# Mutating a minibinder against an HTH asnC-type domain-containing protein

The target is an HTH asnC-type domain-containing protein from a Hadesarchaea archaeon.

Target sequence: MPVVDDTDLKLLKLLSEDSRRTLRELGRQVGLSISAVRKRVEKLERKGVIKKYTVSVDYRKLELGLTAFLNLEVDPKELGKLIRQLSHYREVCEIHRITGNHNLLVKVRSRDVNSLNRFLEKITNSSGSVRELETLLAIESLEIH

Starting minibinder: MKIEEEEIDIDGELDRKTRIKLHAKALKKFVEEVEEALKSGKLKKDDIAVFTRRFKVKKNGKPKILEVKGIFEGGILRVPEVKERR

This is the structural model for those sequences.
């Protein structure tokens, strides 16, 4: 028996579109009673398939409209330490270990390029582990379901 | 394509902090140029543009040229790592 079935996948899709959908509405969409849907959703949460509920924010309206991806070459011995340090900065949204010479990809949000540059200086001053840096600035960000 | 040169004297070893400082300096200039060009209509989101800044540095009396490129393509400004040209 698979960990999730087709009904579970449909529930996940409906919740990913709008997690404020009621158990009644979900039940109508998948052909199940409210109690059956509740049991399935609770199972998905218990098993960690649903990790958390959150909101999607338009950060440009919060004057945090500069999105950048920092592609870092980091000494492998220092990766763990740097990741822990980065996880505490409010500018840091996502951290990914990736393959290749540039082995760490960091998504950051800042107000403007001056703020981004101050952040870059801060992380390079606090850590000697960053060997090289490539910056990608997103002029436009699109969210797709 | 726009190329700008700036002369910088460095005593001792050309180090990582200097390279990152020059990267950040070029990044700020490229952002300003891209934003102005987009605002004025000289640049469209679907256009491709390449910007270059070169920094002439002296290391132990010997000249070196460092180059930073900004590549605007597909609505993204990419600034690769600093390159030595000499």
């Amino acid at each position: 028996m698979p960990v999730v079935d087709d009904t579970d996948l449909k529930l996940l899709k409906l919740l990913s579109e709008d997690s404020r959908r009621t158990l009644r509405e979900l039940g109508r969409q998948v052909g199940l009673s409210i109690s059956a849907v509740r049991k399935r959703v609770e199972k998905l949460e218990r098993k960690g398939v649903i990790k958390k509920y959150t909101v999607s924010v338009d950060y440009r309206k919060l004057e945090l409209g500069l999105t950048a991806f920092l592609n870092l070459e980091v000494d492998p011995k220092e990766l763990g330490k740097l990741i822990r340090q980065l996880s505490h900065y409010r500018e840091v949204c996502e951290i990914h270990r990736i393959t290749g010479n540039h082995n760490l990809l960091v998504k950051v949000r800042s107000r403007d390029v001056n703020s981004l540059n101050r952040f870059l200086e801060k992380i390079t001053n606090s850590s000697g582990s960053v060997r090289e840096l490539e910056t990608l600035l997103a002029i436009e960000s699109l969210e797709i379901h | 394509m726009k190329i700008e040169e700036e002369e910088i004297d460095i005593d001792g070893e050309l180090d990582r902090k200097t390279r990152i400082k020059l990267h950040a300096k070029a990044l700020k200039k490229f952002v300003e140029e891209v934003e102005e060009a987009l605002k004025s209509g000289k640049l469209k989101k679907d256009d491709i543009a390449v910007f270059t800044r070169r920094f002439k540095v002296k290391k132990n009396g010997k000249p070196k040229i460092l180059e930073v490129k900004g590549i605007f393509e597909g609505g993204i400004l990419r600034v690769p790592e600093v390159k030595e040209r000499r």

Every structure and outcome here is a computed prediction, and none has been measured.

## 1. K25L

The binder's K25, in its first helix, makes no lasting contact with the target. Once K25L is introduced, predicted binding is neither tighter nor weaker. Leucine does not engage the target either, which probably explains the indifference. The starting sequence remains the working design.

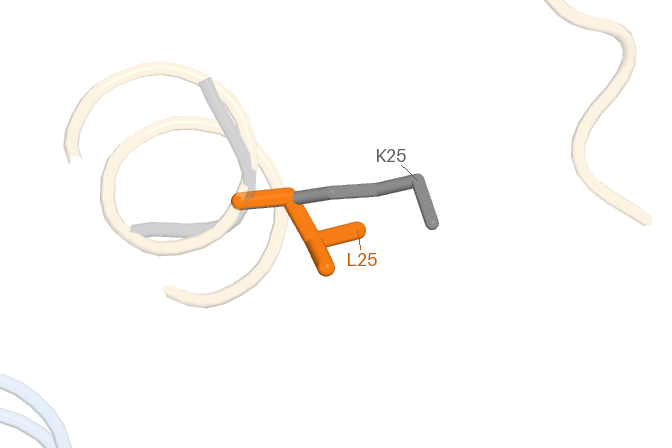
K25L, with no target residue near enough to draw; close-ups show old side chains in gray, new ones in orange and target residues in blue. The close-ups each come from a single predicted structure, whose polar contacts are dashed; a bond that most other predictions lack is treated as absent in the text.

## 2. R16W, H23L, G75R

In the binder's helix, R16 grazes the target around T124 and V130, while H23 lies against target L133 and E134 and hydrogen-bonds to T135. Loop residue G75 shares a backbone hydrogen bond with target I139.

This variant is predicted to bind far more loosely and is dropped. Tryptophan adds packing and R75 forms a salt bridge with target E140, but leucine cannot hydrogen-bond to T135. That loss may matter, though the mutations are not tested separately.

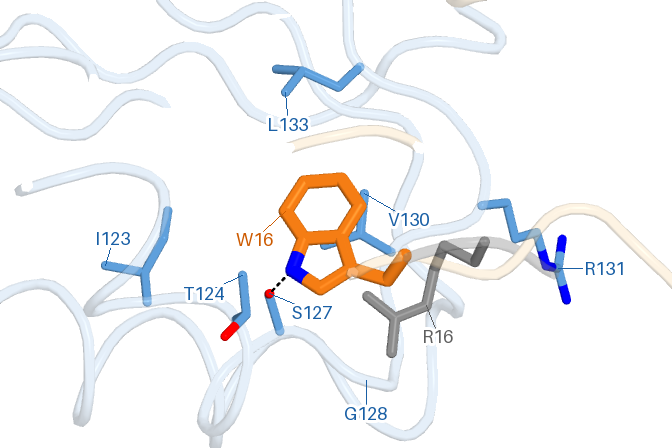
R16W beside target T124, S127, V130 and L133.

## 3. V79S

V79, in the binder's fourth strand, pairs its backbone with target T135. With V79S, the modelled complex seems much more loosely bound, and the binder cannot be placed reliably. Serine has the same backbone groups, so valine's hydrophobic, strand-favoring side chain probably supports the pairing. Valine stays.

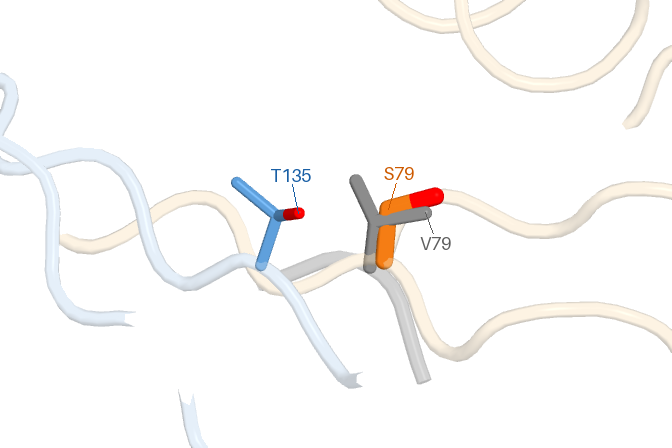
V79S beside target T135.

## 4. E81S

The binder's loop residue E81 hydrogen-bonds to target H102 and touches the like-charged target E132. The E81S prediction looks like a wash, so it is not adopted. Serine keeps these contacts, removes the charge and hydrogen-bonds to the backbone of target L133. The charge apparently matters little here.

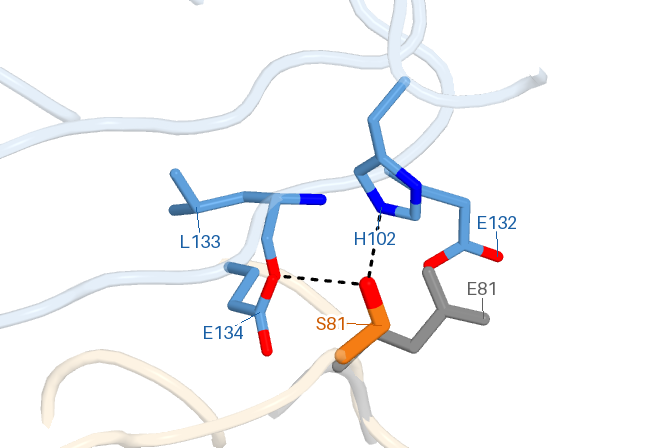
E81S near target H102, E132, L133 and E134.

## 5. F72T

F72, in the binder's third strand, rests against target I139. Once F72T is introduced, predicted binding tightens, and the variant becomes the working design.

Threonine only brushes I139, but binder I76 now meets target A138 and binder I20 meets target E121. A smaller side chain that suits a strand may let the partners settle together better.

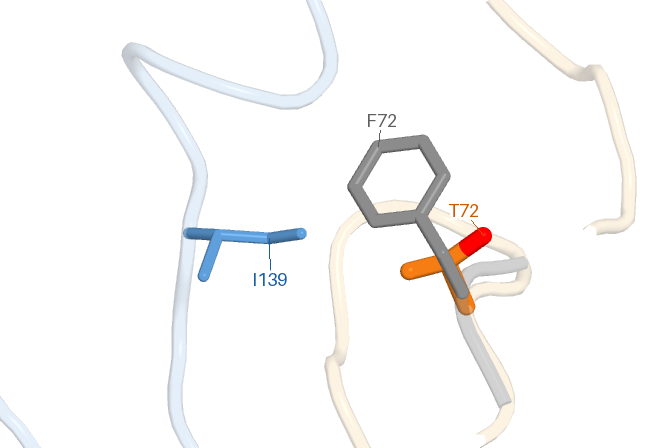
F72T beside target I139.

## 6. A24L, G75H, V79I

The binder's helical A24 touches and hydrogen-bonds to target N117. G75 and V79 make backbone bonds to target I139 and T135, respectively.

The variant is likely a looser binder than the working design and is set aside. All these bonds survive, and leucine reaches target L120 and E121, but binder E81 loses its hydrogen bonds to target L133. The added bulk may shift the fit, with no single mutation clearly responsible.

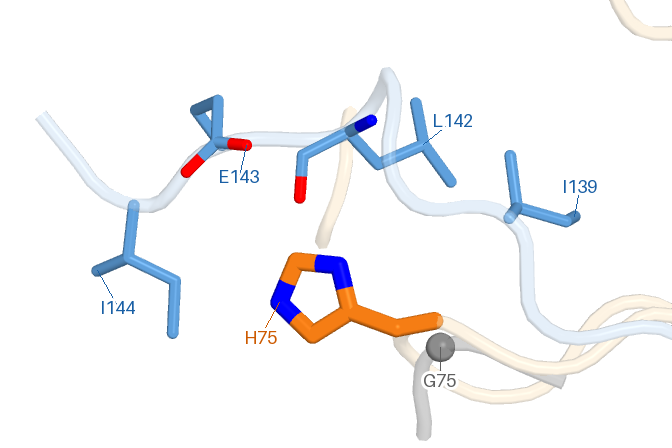
G75H near target I139, L142, E143 and I144.

## 7. L27R, V34I, L77N

On the binder's helix, L27 contacts target V113, L116 and T135, and V34 contacts target L142. Strand residue L77 pairs with the backbone of target L137 and touches L137 and I139.

With these mutations, the predicted complex seems far weaker and has no dependable arrangement, so none is kept. Placing arginine and asparagine against largely hydrophobic surfaces is a plausible cause, although their effects cannot be separated from V34I.

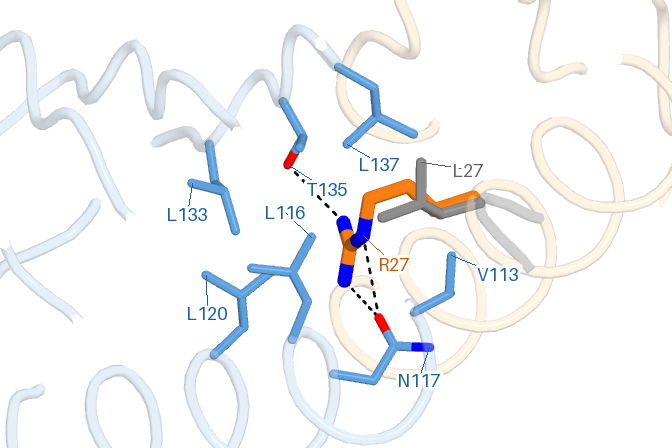
L27R among target V113, L116, T135 and L137.

## 8. L77I

Here only the binder's L77, lying against target L137 and I139, changes. The prediction is a large step backward, and leucine stays. Isoleucine keeps the backbone bond and the I139 contact but loses side-chain packing with L137. Since the two are isomers, the position seems sensitive to shape as well as hydrophobicity.

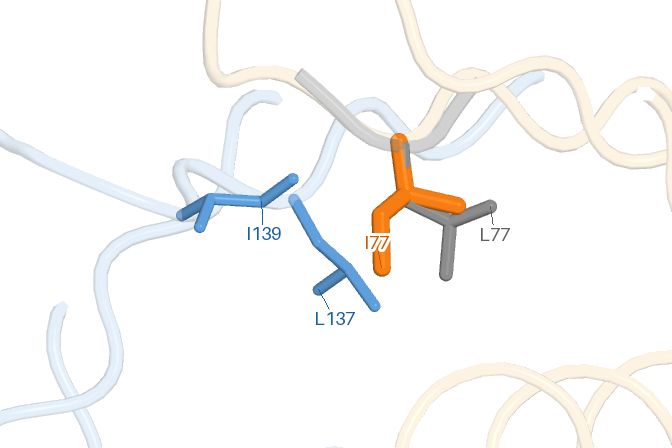
L77I beside target L137 and I139.

## 9. I20K, D46K, T72W

The binder's helical I20 touches target E121, T124 and L133. Loop residue D46 has no persistent target contact, and T72 skims target I139.

Once these mutations are introduced, predicted binding becomes much weaker, and they are discarded. Lysine at 20 retains only T124, while tryptophan leans on I139. Lost hydrophobic contact at 20 and renewed bulk at 72 could both contribute.

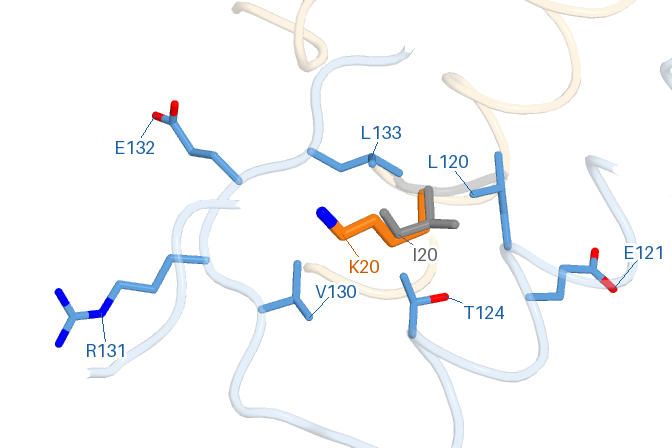
I20K near target E121, T124, V130 and L133.

## 10. E81P

In the working design, binder E81 touches target E132 and hydrogen-bonds to the backbone of target L133. E81P is predicted to be on par and is not carried forward. Proline, lacking a backbone NH, gives up that bonding but rests against target E132 and E134. As with serine, the position appears forgiving.

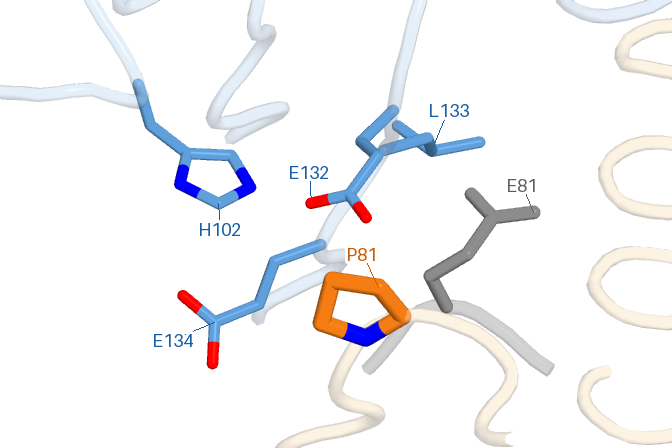
E81P near target E132, L133 and E134.

## 11. K45N, G74R, L77W

In the binder's loops, K45 grazes target E143 and G74 has no regular partner. L77 lies against target L137 and I139.

With this combination, the modelled complex seems far more loosely bound, and the working design stands. Neither new loop residue engages the target. Tryptophan keeps leucine's contacts, but binder G75 loses its backbone bond to target I139. The large ring may disturb the strand pairing, though G74R could also be involved.

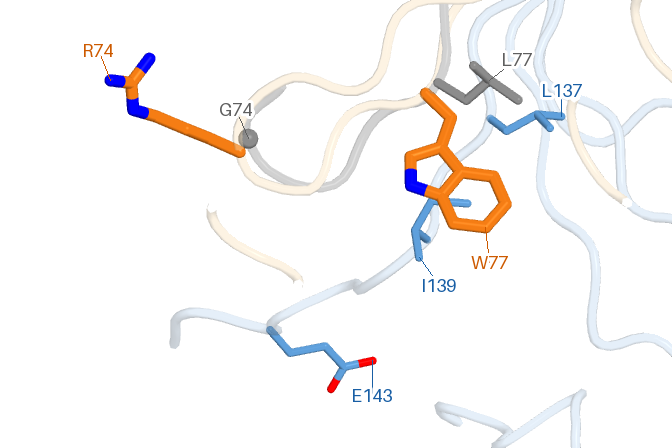
L77W and G74R near target L137, I139 and E143.

## 12. K45E

The binder's K45 makes only a glancing contact with target E143. K45E looks like an improvement in predicted binding and joins the working design.

Glutamate settles against target I139 and E140, while binder L77 loses its packing with target L137. The new contacts may help, but they put like charges together at E140 and do not fully explain the gain.

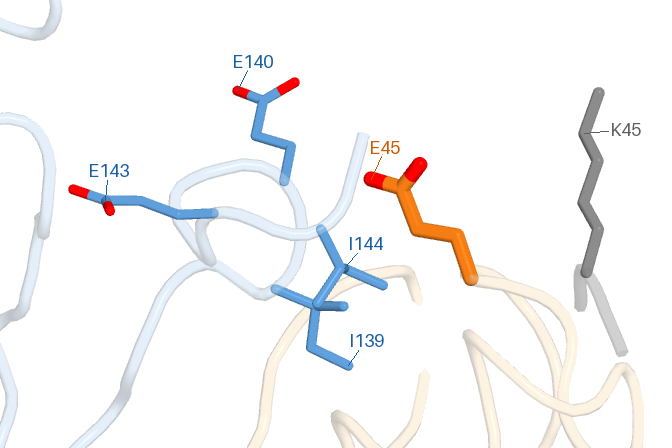
K45E near target I139, E140, E143 and I144.

## 13. A24R

The binder's A24 sits against N117 in a target helix. Once A24R is introduced, predicted binding is about unchanged, so alanine stays. Arginine extends to target L120 and forms a salt bridge with E121, while binder I20 loses its contact with that glutamate. These gains and losses may cancel.

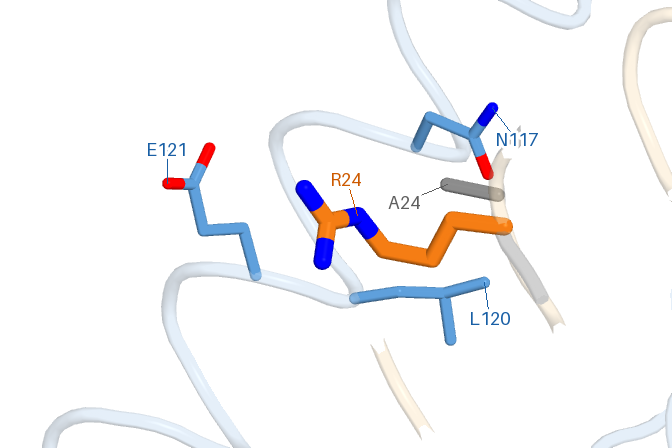
A24R beside target N117, L120 and E121.

## 14. E35Q, L38D, R78A

In the binder's helix, E35 touches target L142, and L38 touches target I139 and I144. Strand residue R78 forms a salt bridge with target E134.

The variant is expected to bind far more loosely and is dropped. Positions 35 and 38 disengage, and alanine cannot make the salt bridge. Losing that pair and putting aspartate beside hydrophobic residues are both plausible costs.

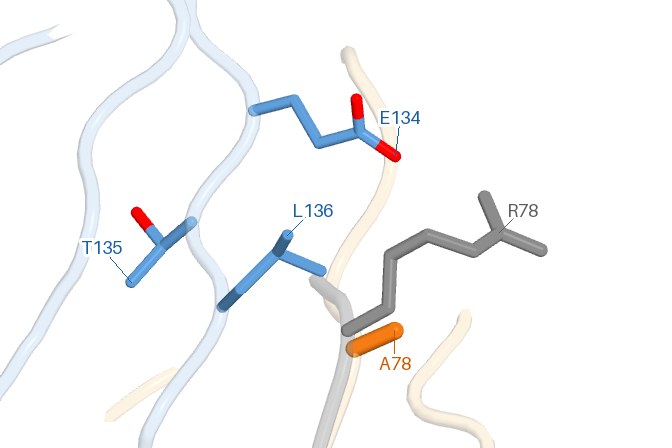
R78A beside target E134, T135 and L136.

## 15. V31L

The binder's helical V31 fits against target V113 and L142. With V31L, the predicted complex seems much looser, so valine stays. Leucine trades L142 for target L137, and binder E45 and T72 both lose contact with target I139. The longer side chain probably displaces its neighbors in a tight space.

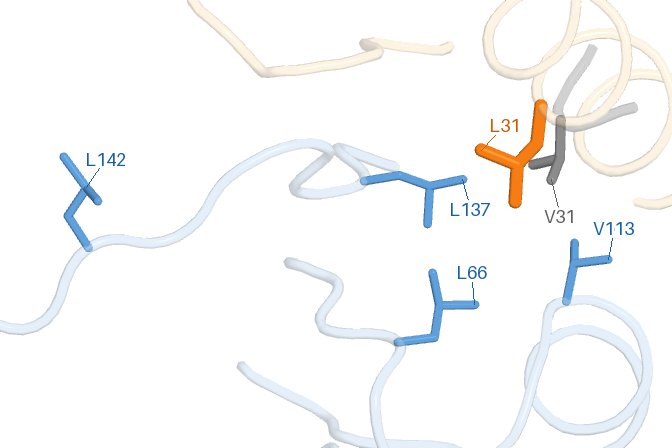
V31L among target L66, V113, L137 and L142.

## 16. R16A

The binder's R16 hydrogen-bonds to the backbone of target V130. In the prediction, R16A looks like a wash and is not adopted. Alanine loses that bond but touches target R131, and binder R19 gains a salt bridge with target E132. The arginine at 16 seems dispensable.

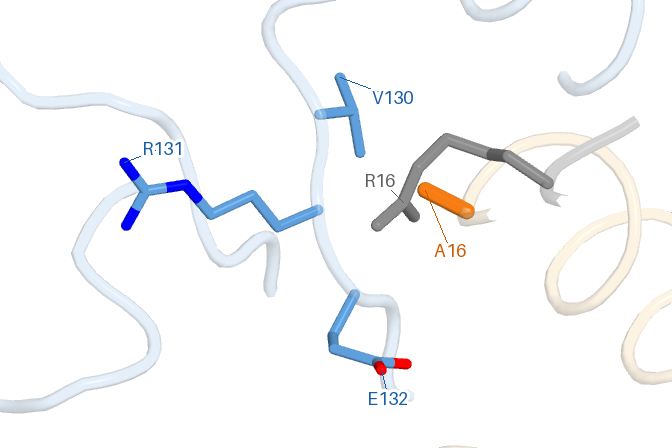
R16A near target V130, R131 and E132.

## 17. I20F, A24R, E35I

Along the binder's helix, I20 contacts target E121, T124 and L133, A24 contacts target N117, and E35 contacts target L142. Once these mutations are introduced, predicted binding tightens, and all three enter the working design.

Phenylalanine spans target T124, V130, E132 and L133. Arginine again pairs with target E121, while isoleucine only skims L142. Because A24R alone was neutral, the gain probably needs I20F or E35I. The ring's broader packing is an appealing explanation, but no variant isolates it.

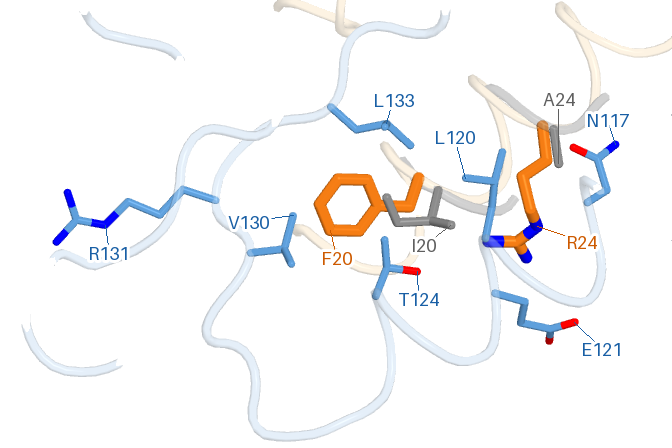
I20F and A24R near target N117, E121, T124, V130 and L133.

## 18. R19T, E45Q, L77R

The binder's helical R19 forms a salt bridge with target E132, E45 touches target I139 and E140, and L77 lies against target L137.

The variant is predicted to be far weaker, with no trustworthy placement on the target, and is rejected. Arginine at the hydrophobic position 77 is a likely culprit given the earlier substitutions there, but the other mutations may contribute.

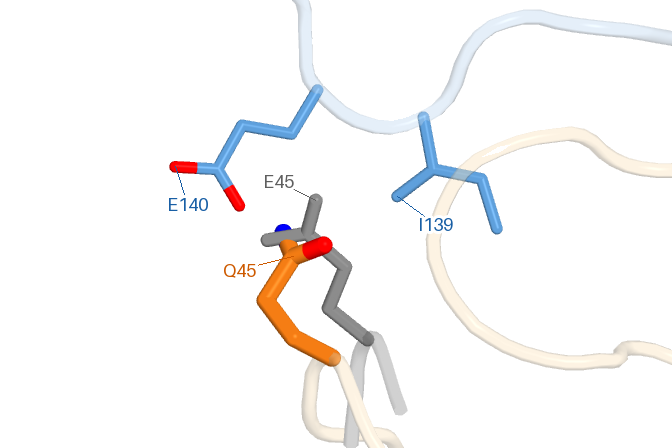
E45Q beside target I139 and E140.

## 19. L77F

The binder's L77 both pairs with the backbone of target L137 and meets its side chain. With L77F, the modelled complex seems far more loosely bound, so leucine stays. Phenylalanine keeps these contacts and adds target I139, but binder V34 loses target L142 and binder L38 loses I139. The ring may push the helix away.

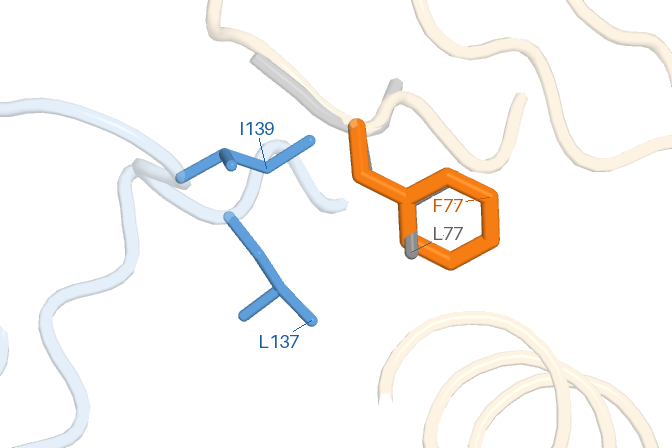
L77F beside target L137 and I139.

## What this target wants from a binder

The best design comes from variant 17. It carries I20F, A24R, E35I, K45E and F72T and is predicted to bind far better than the start, with a confidently modelled interface.

Final sequence: MKIEEEEIDIDGELDRKTRFKLHRKALKKFVEEVIEALKSGKLKEDDIAVFTRRFKVKKNGKPKILEVKGITEGGILRVPEVKERR

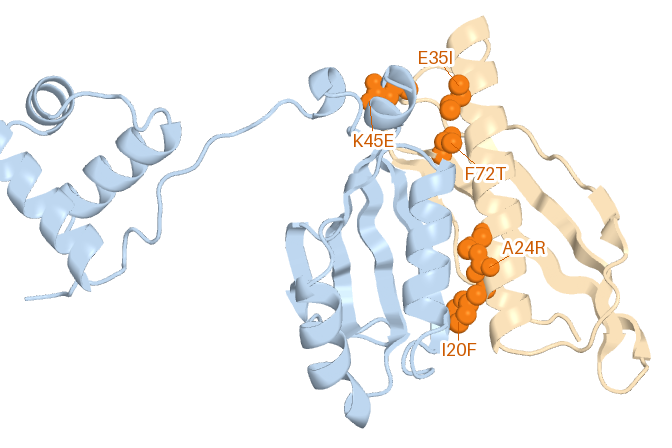
The final complex, with the target in pale blue, the binder in pale orange and side chains that differ from the start as orange spheres.

The predictions favor backbone pairing from binder G75, L77 and V79 to target I139, L137 and T135. Position 77 prefers leucine, since even isoleucine and phenylalanine fare much worse. At 79, they favor valine over serine.

They also favor a closely fitted hydrophobic helix face: L27, V31, V34 and L38 against target V113, L137, I139 and L142, with F20 near target V130 and L133. Position 31 prefers compact valine to leucine. Nearby, threonine beats phenylalanine at binder position 72, and glutamate beats lysine at 45.

The best design retains H23's hydrogen bond to target T135 and salt bridges from R19, R24 and R78 to target E132, E121 and E134, though none is shown to be essential. Binder positions 16, 25 and 81 tolerate the single changes tried.

The predictions argue against extra bulk at 31, 72 and 77 and, less directly, against charged or polar side chains on the hydrophobic face. Additional contacts alone do not ensure tighter predicted binding.